Target, an SgcJ/EcaC family oxidoreductase from Pseudonocardia sp.: MTHPRAAKDADVDEIRRIVADIETGFNTKDGELTVRHFAEDGWSIGVTGVRVAGREALLDAHRTALAGPLRDQYARYRVGEIAFLRPDVAIAQKYAFATDPQGRPIELDHTMIALYVLVKDGGRWQVAARQNTMAPR

Starting binder, a nanobody (VHH): QVKLEESGGGLVQAGRSLRLSCAASEHLNNLLEVGWFRQAPGKERESVAVIDLYFGATSYADSVKGRFTISRDNAKKTLYLQMNSLKPEDTAVYYCAARKVTKSGKYSWGQGTQVTVSS

Predicted complex (target, then binder):
């Protein structure tokens, strides 16, 4: 058993790694990696309000987009606030900034913001829900 | 399956404009992806302009970038393709296409509308 502060730090590190894996999956066009940490029944709402439910459906949606409209788009993610609503329930903010393939920033007329709801189950954090928003600059 | 019906095709002189419409049988926000494809005589069907509705991303074929604009009117369940500065090589049957959030991921297609660009 770890000290309470050390356990919270480990949870924060795991949540940051989850977001980092999604970034890596997006940039390498690896659809499986982008959904790996979603709960089996997890869901995501896209920027237009389309709801995609279930990790399998999310995988299909991500692979299709990454092979199509997103195949030449790249991003850097920044994790904002992480708040623990309960020891096993967290919410996290993520900001996404467009880049070229080398990671250099590209200026767009918008930024992408996501709210993640995460649940720790069986000692592992998973994304239970995600809401995406396209915010104008 | 979503039903799609194209309109707005025709014969047009090079350099002029044309706007295609596609009426859908359901709200566009029920769809994962919508777009326009075309097939010229003797060629394979190719994407022209596609909107991914989950990510909100739009892509265009290199041959139409800067000349064609895809747009939509959710209230009317309608997808548009504004085609400016038309060239003879844009001559094709244009198809509206959509995909739903399903495991099969198959496109639903309209019957197509002919666009013929004369020089």
């Amino acid at each position: 058993m770890t000290h309470p502060r050390a356990a919270k730090d480990a949870d924060v590190d795991e949540i940051r790694r989850i977001v980092a894996d999604i970034e890596t999956g997006f940039n390498t066009k690896d659809g499986e990696l982008t959904v790996r940490h979603f709960a089996e029944d997890g869901w995501s709402i896209g920027v237009t309000g389309v709801r995609v439910a279930g990790r399998e459906a999310l995988l299909d949606a991500h692979r299709t987009a990454l092979a199509g409209p997103l195949r030449d788009q790249y991003a850097r993610y920044r994790v904002g606030e992480i708040a623990f609503l309960r020891p096993d329930v967290a919410i996290a903010q993520k900001y996404a900034f467009a880049t070229d393939p080398q990671g250099r920033p590209i200026e767009l007329d918008h930024t992408m913001i996501a709210l993640y709801v995460l649940v720790k189950d069986g000692g592992r954090w998973q994304v239970a829900a995600r809401q995406n928003t396209m915010a104008p600059r | 399956q979503v039903k799609l019906e194209e309109s707005g095709g025709g014969l047009v002189q090079a350099g002029r404009s044309l706007r295609l419409s596609c009426a859908a049988s359901e709200h566009l926000n029920n769809l994962l992806e919508v777009g326009w494809f075309r097939q010229a005589p003797g060629k394979e069907r190719e994407s022209v302009a596609v909107i991914d509705l989950y990510f909100g991303a739009t892509s265009y074929a290199d041959s139409v970038k800067g000349r064609f604009t895809i747009s939509r009117d959710n209230a009317k369940k309608t997808l548009y393709l504004q085609m400016n500065s038309l060239k003879p090589e844009d001559t094709a049957v244009y198809y509206c296409a959509a995909r739903k959030v399903t495991k099969s991921g198959k496109y639903s297609w309209g019957q197509g509308t002919q666009v013929t660009v004369s020089s």

The site has a helical side, including target residues D60, A61, H62, T64 and A65, followed by a loop carrying P69 and L70. Alongside lie strand residues S44, G46, V50, V52 and R130, and the loop residues V47 and T48. The nanobody meets this surface with all three of its CDR loops.

Every structure and every shift in binding here comes from computation, and none has been checked by measurement. Residues are numbered sequentially along each chain, with no antibody numbering scheme. All edits are in the binder, and each mutant is compared with the parent sequence, meaning the best design up to that point.

## Leucine at 99

R99L: keep or toss, binding-wise?

Prediction: Toss; binding worsens sharply.

In the parent, R99 in CDR3 lies against the target's T64 and hydrogen-bonds to it. The mutant cannot be placed on the target with confidence. Leucine has neither a charge nor a side-chain hydrogen-bond donor, so it probably suits this polar spot poorly.

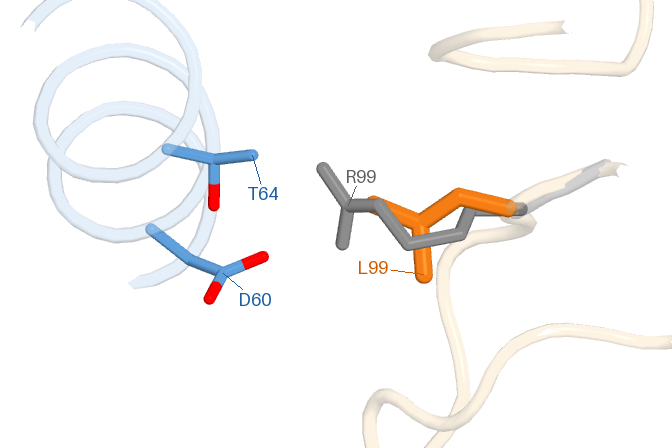
R99L overlaid on the parent's pose near target D60 and T64, with the old side chain in gray, the new one in orange and target residues in blue. Each close-up shows one of several predicted models, with close polar atoms joined by dashes; the description keeps to bonds found in a majority of the models.

## Leucine at 54, histidine at 57

Would you expect Y54L/A57H to bind less well than the parent sequence?

Prediction: Yes, much weaker binding is expected.

Y54 in CDR2 rests on target S44, G46 and V52, hydrogen-bonds to S44 and R130, and makes a backbone-to-backbone hydrogen bond with V47. The binder's A57 sits against target L70. No reliable complex emerges for the mutant. Losing the aromatic ring or crowding L70 could each be responsible.

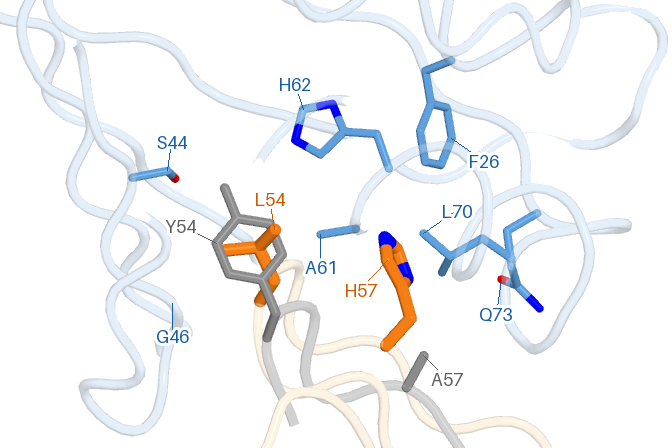
Y54L/A57H with target residues including S44, G46, H62 and L70.

## Proline at 59, histidine at 99

Does S59P/R99H show enhanced predicted affinity over the parent sequence?

Prediction: No, greatly diminished.

The parent's S59, in CDR2, touches target P69, while R99 bonds to T64. The mutant's position is uncertain. Histidine is shorter than arginine and mostly uncharged, and proline restricts the backbone, so either edit could do the damage.

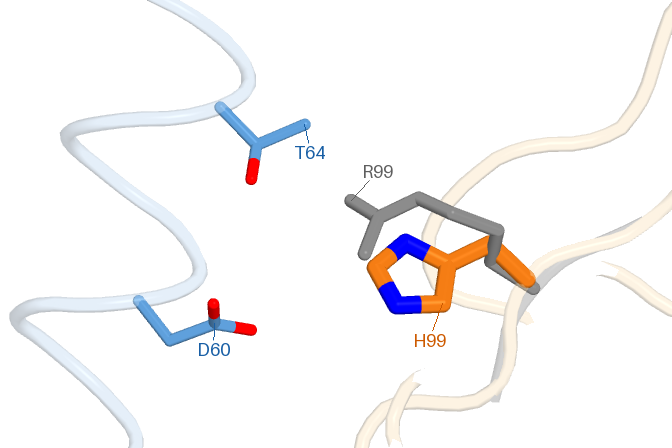
R99H overlaid on the parent's pose, with target D60 and T64.

## Glycine at 31, tyrosine at 99

What verdict would you give L31G/R99Y for binding the target?

Prediction: Unfavourable; binding goes far down.

L31 in CDR1 only grazes target V50, and the mutant again has no trustworthy placement. Glycine may loosen CDR1, but this is also another design that gives up the long, positive side chain at 99, which makes that loss a plausible cause.

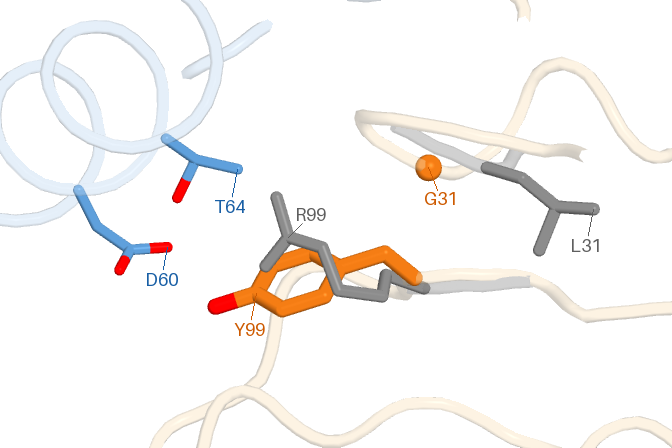
L31G/R99Y overlaid on the parent's pose, with target D60 and T64.

## Tryptophan at 54

Y54W: keep or toss?

Prediction: Toss; binding is much worse.

This edit alone leaves the model without a dependable complex. Tryptophan is still aromatic, but its double ring is probably too large, or the wrong shape, for the space tyrosine occupies against target S44, G46 and V52.

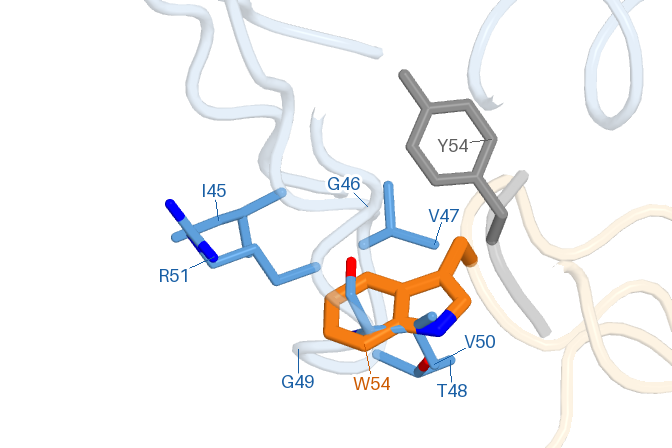
Y54W overlaid on the parent's pose, with target residues I45 through R51.

## Valine at 54, leucine at 99

Would you expect Y54V/R99L to bind less well than the parent sequence?

Prediction: Yes, far weaker binding is expected.

Both the ring on the target's strands and the side-chain bond to its T64 are removed, and no convincing pose results. R99L is already very costly alone, so this mutant says little about valine itself.

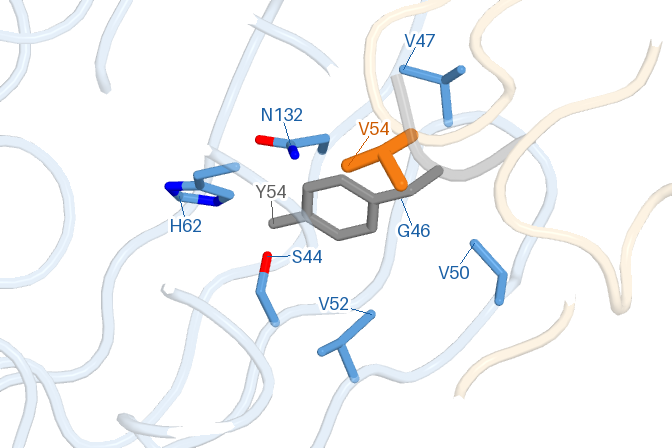
Y54V with target residues including S44, G46, V47 and V52.

## Isoleucine at 29

Does N29I show enhanced predicted affinity over the parent sequence?

Prediction: No, strongly diminished.

N29 in CDR1 merely brushes target T48 and V50, yet the mutant cannot be positioned reliably. Such light contacts do not explain the drop. One possibility is that a β-branched side chain disturbs the loop's shape.

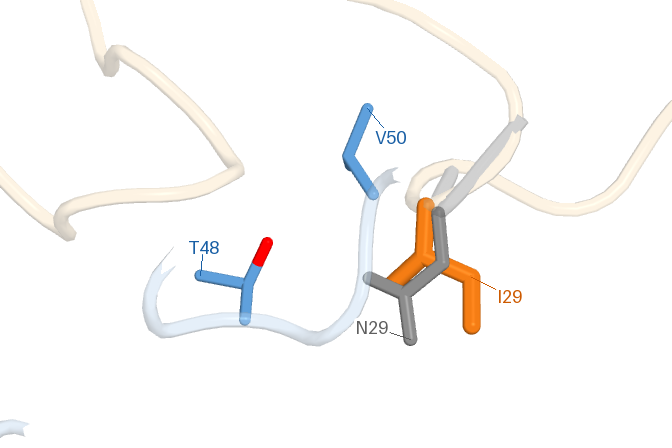
N29I overlaid on the parent's pose, with target T48 and V50.

## Glutamine at 33, lysine at 99

What verdict would you give E33Q/R99K for binding the target?

Prediction: Favourable; binding goes up by a large margin.

K99 keeps the hydrogen bond to target T64 and adds a salt bridge with D60. In CDR1, Q33 settles against T64, which E33 hardly reached. The binder's V50 also gains contact with target P69.

Lysine preserves the positive charge, while glutamine removes a negative one that may be unwelcome near D60. Both edits make chemical sense, and neither can claim the gain alone. This mutant becomes the parent sequence.

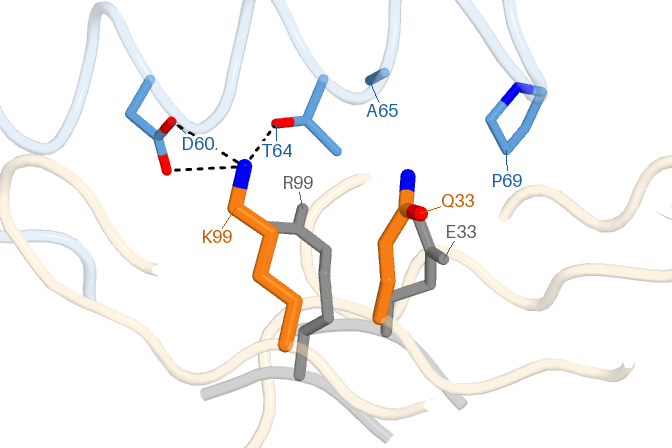
E33Q/R99K with target D60, T64, A65 and P69.

## Phenylalanine at 54

Y54F: keep or toss, as far as binding goes?

Prediction: Keep; binding improves.

Without the hydroxyl, the hydrogen bonds to target S44 and R130 disappear. The ring still rests on S44, G46 and V52, now also meets I45, V50 and A61, and the backbone bond to V47 survives. The binder's K103 picks up contact with target A57.

A partly buried hydroxyl has to repay the cost of leaving water, and here closer nonpolar packing seems to be worth more. Y54F joins the parent sequence.

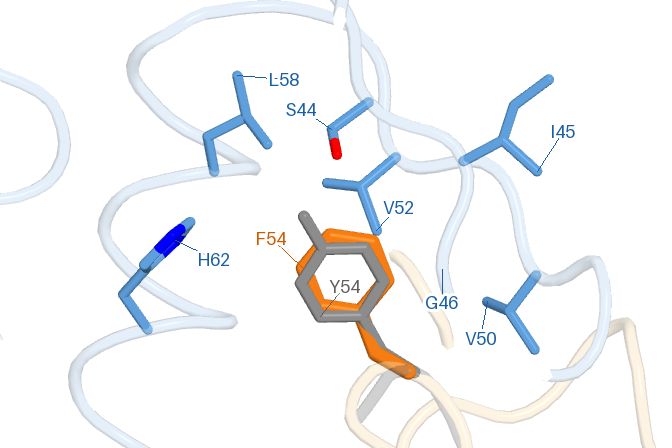
Y54F with target residues including S44, I45, G46, V50 and V52.

## Aspartate at 29

Would you expect N29D to bind less well than the parent sequence?

Prediction: No, comparable binding is expected.

Aspartate skims target V50 just as asparagine does, and the contact between binder K103 and target A57 goes without evident cost. The two side chains have nearly the same shape, which may be why this edit is tolerated where isoleucine was not. The parent stays unchanged.

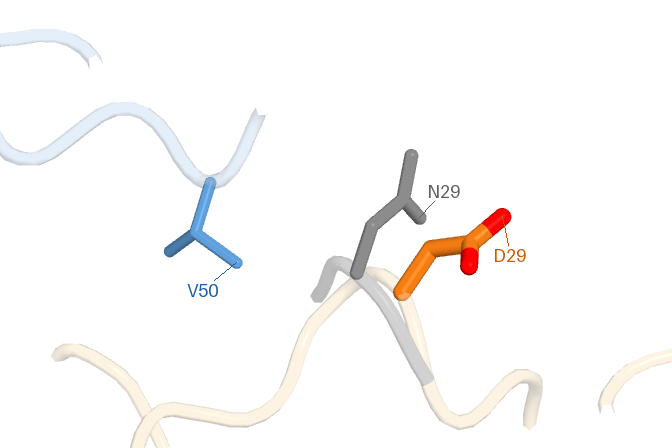
N29D beside target V50.

## Tyrosine at 54, serine at 105

Does F54Y/G105S show enhanced predicted affinity over the parent sequence?

Prediction: No, diminished.

Y54 regains its hydrogen bonds to target S44 and R130 but gives up contact with I45, V50 and A61. In CDR3, S105 hydrogen-bonds to target D60, which glycine only brushed. Extra hydrogen bonds evidently do not guarantee a better design. Since Y54F helped on its own, reversing it is the likelier culprit.

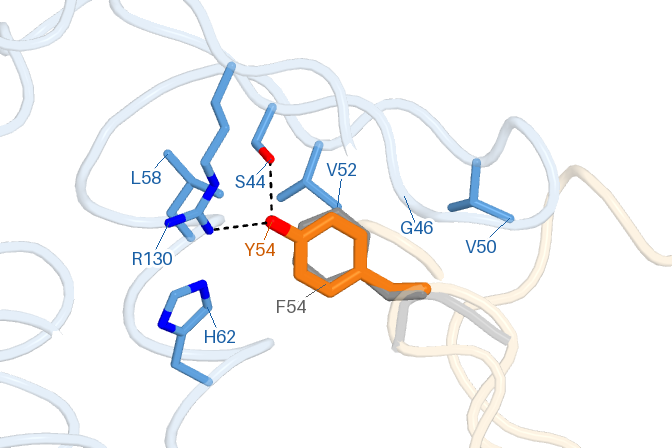
F54Y with target residues including S44, V50, V52 and R130.

## Alanine at 32, glycine at 53

What verdict would you give L32A/L53G for binding the target?

Prediction: Unfavourable; binding falls steeply.

L32 in CDR1 leans on target A61 and T64, whereas alanine makes no consistent contact. G53 in CDR2 retains the backbone hydrogen bond to target T48, but neighbouring F54 loses touch with A61. Trimming both leucines probably removes packing against the helix and support for the ring, though their shares cannot be separated.

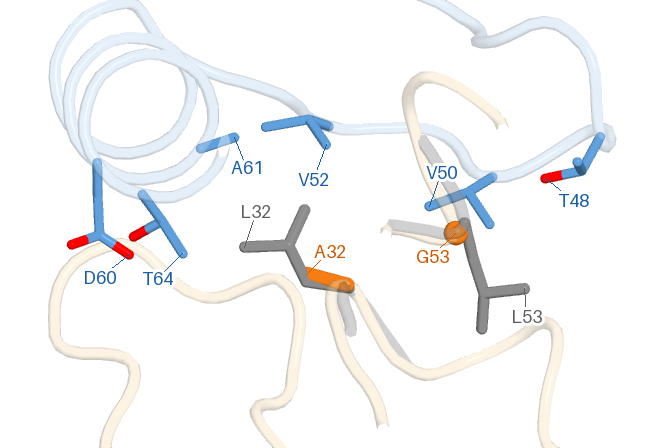
L32A/L53G with target residues including T48, A61 and T64.

## Phenylalanine at 31, serine at 102

L31F/T102S: keep or toss?

Prediction: Either; binding is essentially unaffected.

F31 grazes target V50 as leucine did. In CDR3, T102 lightly touches target A57 and D60, and serine only D60. The binder's N29 gains contact with target V50 and a hydrogen bond to the T48 backbone, while K103 loses target A57. These look like small trades at the rim, and the parent is retained.

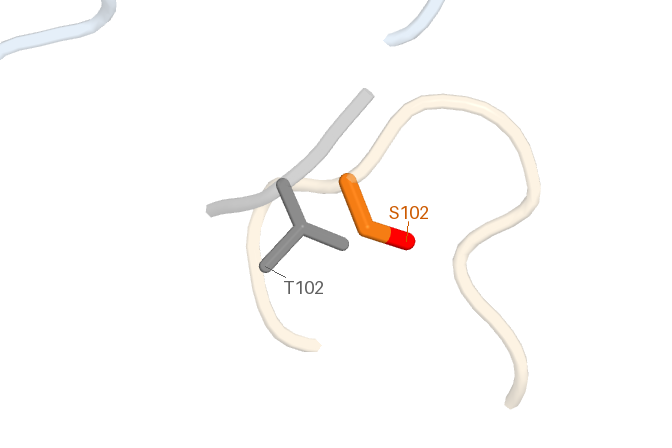
T102S, with no target residue close enough to be drawn.

## Leucine at 55, glycine at 102

Would you expect F55L/T102G to bind less well than the parent sequence?

Prediction: No, better binding is expected.

F55 in CDR2 covers target H62, A65 and L70. Leucine keeps A65 and L70, and F54 takes over H62 while releasing target I45 and V50. Q33 gains a hydrogen bond to the T64 backbone, and L32 loses its contact with T64. G102, like threonine, stays at the fringe near target A57 and D60.

The smaller residue at 55 may let the binder reseat on the helix, although glycine could contribute through CDR3 flexibility. Both edits enter the parent sequence.

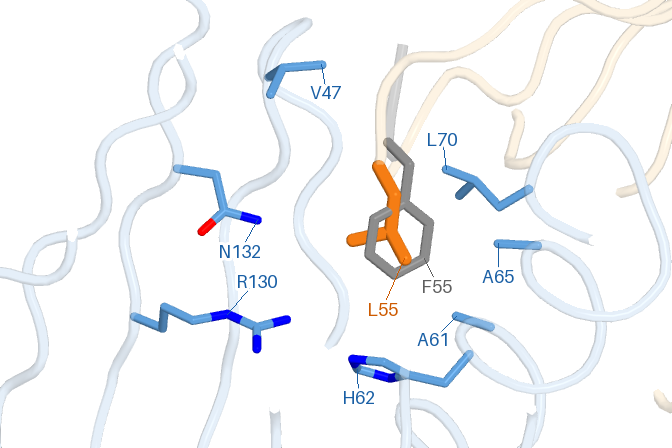
F55L with target residues including H62, A65 and L70.

## Phenylalanine at 29 and 50

Does N29F/V50F show enhanced predicted affinity over the parent sequence?

Prediction: No, diminished.

F29 makes only glancing contact with target G49, V50 and R51, where asparagine brushed T48 and V50. In CDR2, the binder's V50 fits against target P69, but phenylalanine scarcely reaches it. Neither ring appears to find a snug place, and either could account for the decline.

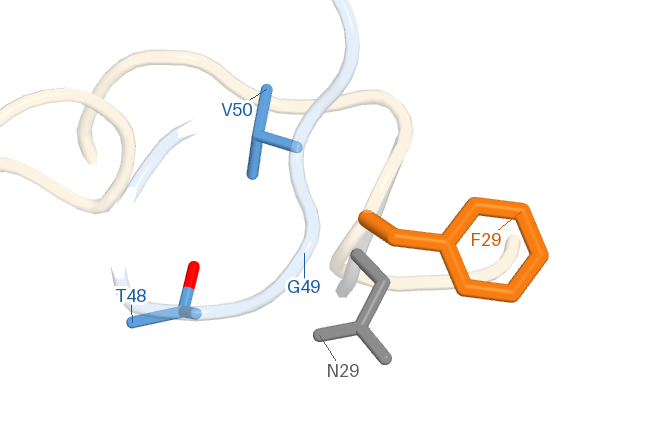
N29F with target T48, G49 and V50.

## Glycine at 52, asparagine at 105

What verdict would you give D52G/G105N for binding the target?

Prediction: Unfavourable; binding drops a long way.

D52 in CDR2 sits against target A65 and P69, while G105 only skirts D60. The mutant has no reliable placement. Glycine at 52 removes that packing and may loosen the loop carrying F54, but asparagine at 105 could also distort CDR3.

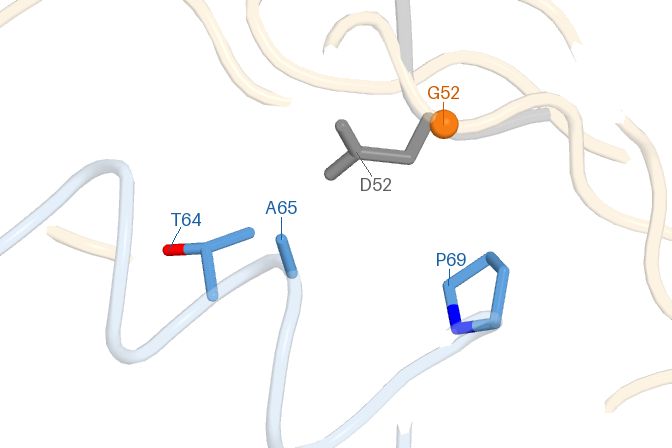
D52G overlaid on the parent's pose, with target T64, A65 and P69.

## Isoleucine at 55, proline at 57

L55I/A57P: keep or toss?

Prediction: Toss; binding worsens.

The edited residues keep their partners: target A65 and L70 for position 55, and P69 and L70 for 57. L53 gains packing with target T48, and F54 with target V50 and L58, but K99 loses its salt bridge to D60. A stiffer CDR2 may shift the binder enough to break that distant pairing.

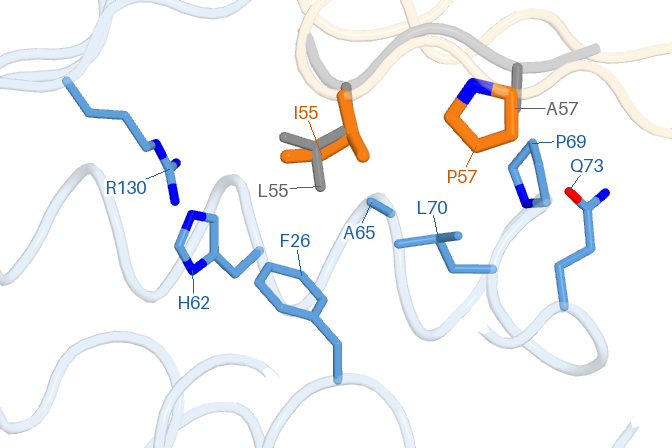
L55I/A57P with target residues including A65, P69 and L70.

## What this target wants

The best design overall carries E33Q/Y54F/F55L/R99K/T102G. It is predicted to bind far better than the starting nanobody, with a confidently modelled interface.

Its sequence: QVKLEESGGGLVQAGRSLRLSCAASEHLNNLLQVGWFRQAPGKERESVAVIDLFLGATSYADSVKGRFTISRDNAKKTLYLQMNSLKPEDTAVYYCAAKKVGKSGKYSWGQGTQVTVSS

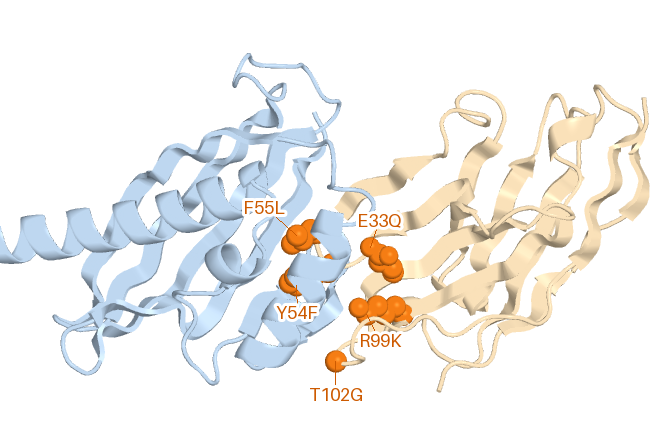
The whole final complex, with the target in pale blue, the binder in pale orange and side chains that differ from the start as orange spheres.

The predictions favor an interface centred on CDR2. Binder position 54 does best with phenylalanine, lying among target S44, G46, V52, A61 and H62, while the backbone at 53 and 54 hydrogen-bonds to T48 and V47. Tyrosine is second best there, and tryptophan and the designs with aliphatic replacements fare badly.

Around that ring, the favored arrangement is leucine at 55 against target A65 and L70, leucine at 32 against A61, and V101 against V52. The binder's compact V50, D52, A57 and S59 cover the target's P69.

At target D60 and T64, the predictions favor a long, positive side chain at 99, with lysine partnered by neutral glutamine at 33 the best combination tried. Rim positions 31 and 102 look more forgiving, while 29 tolerates the like-shaped aspartate.

They argue against an uncharged residue at 99 and isoleucine at 29. With less certainty, because those edits came in pairs, they also discourage stripping 32, 52 or 53 down to alanine or glycine, adding bulk at 50 or 57, and putting proline into CDR2.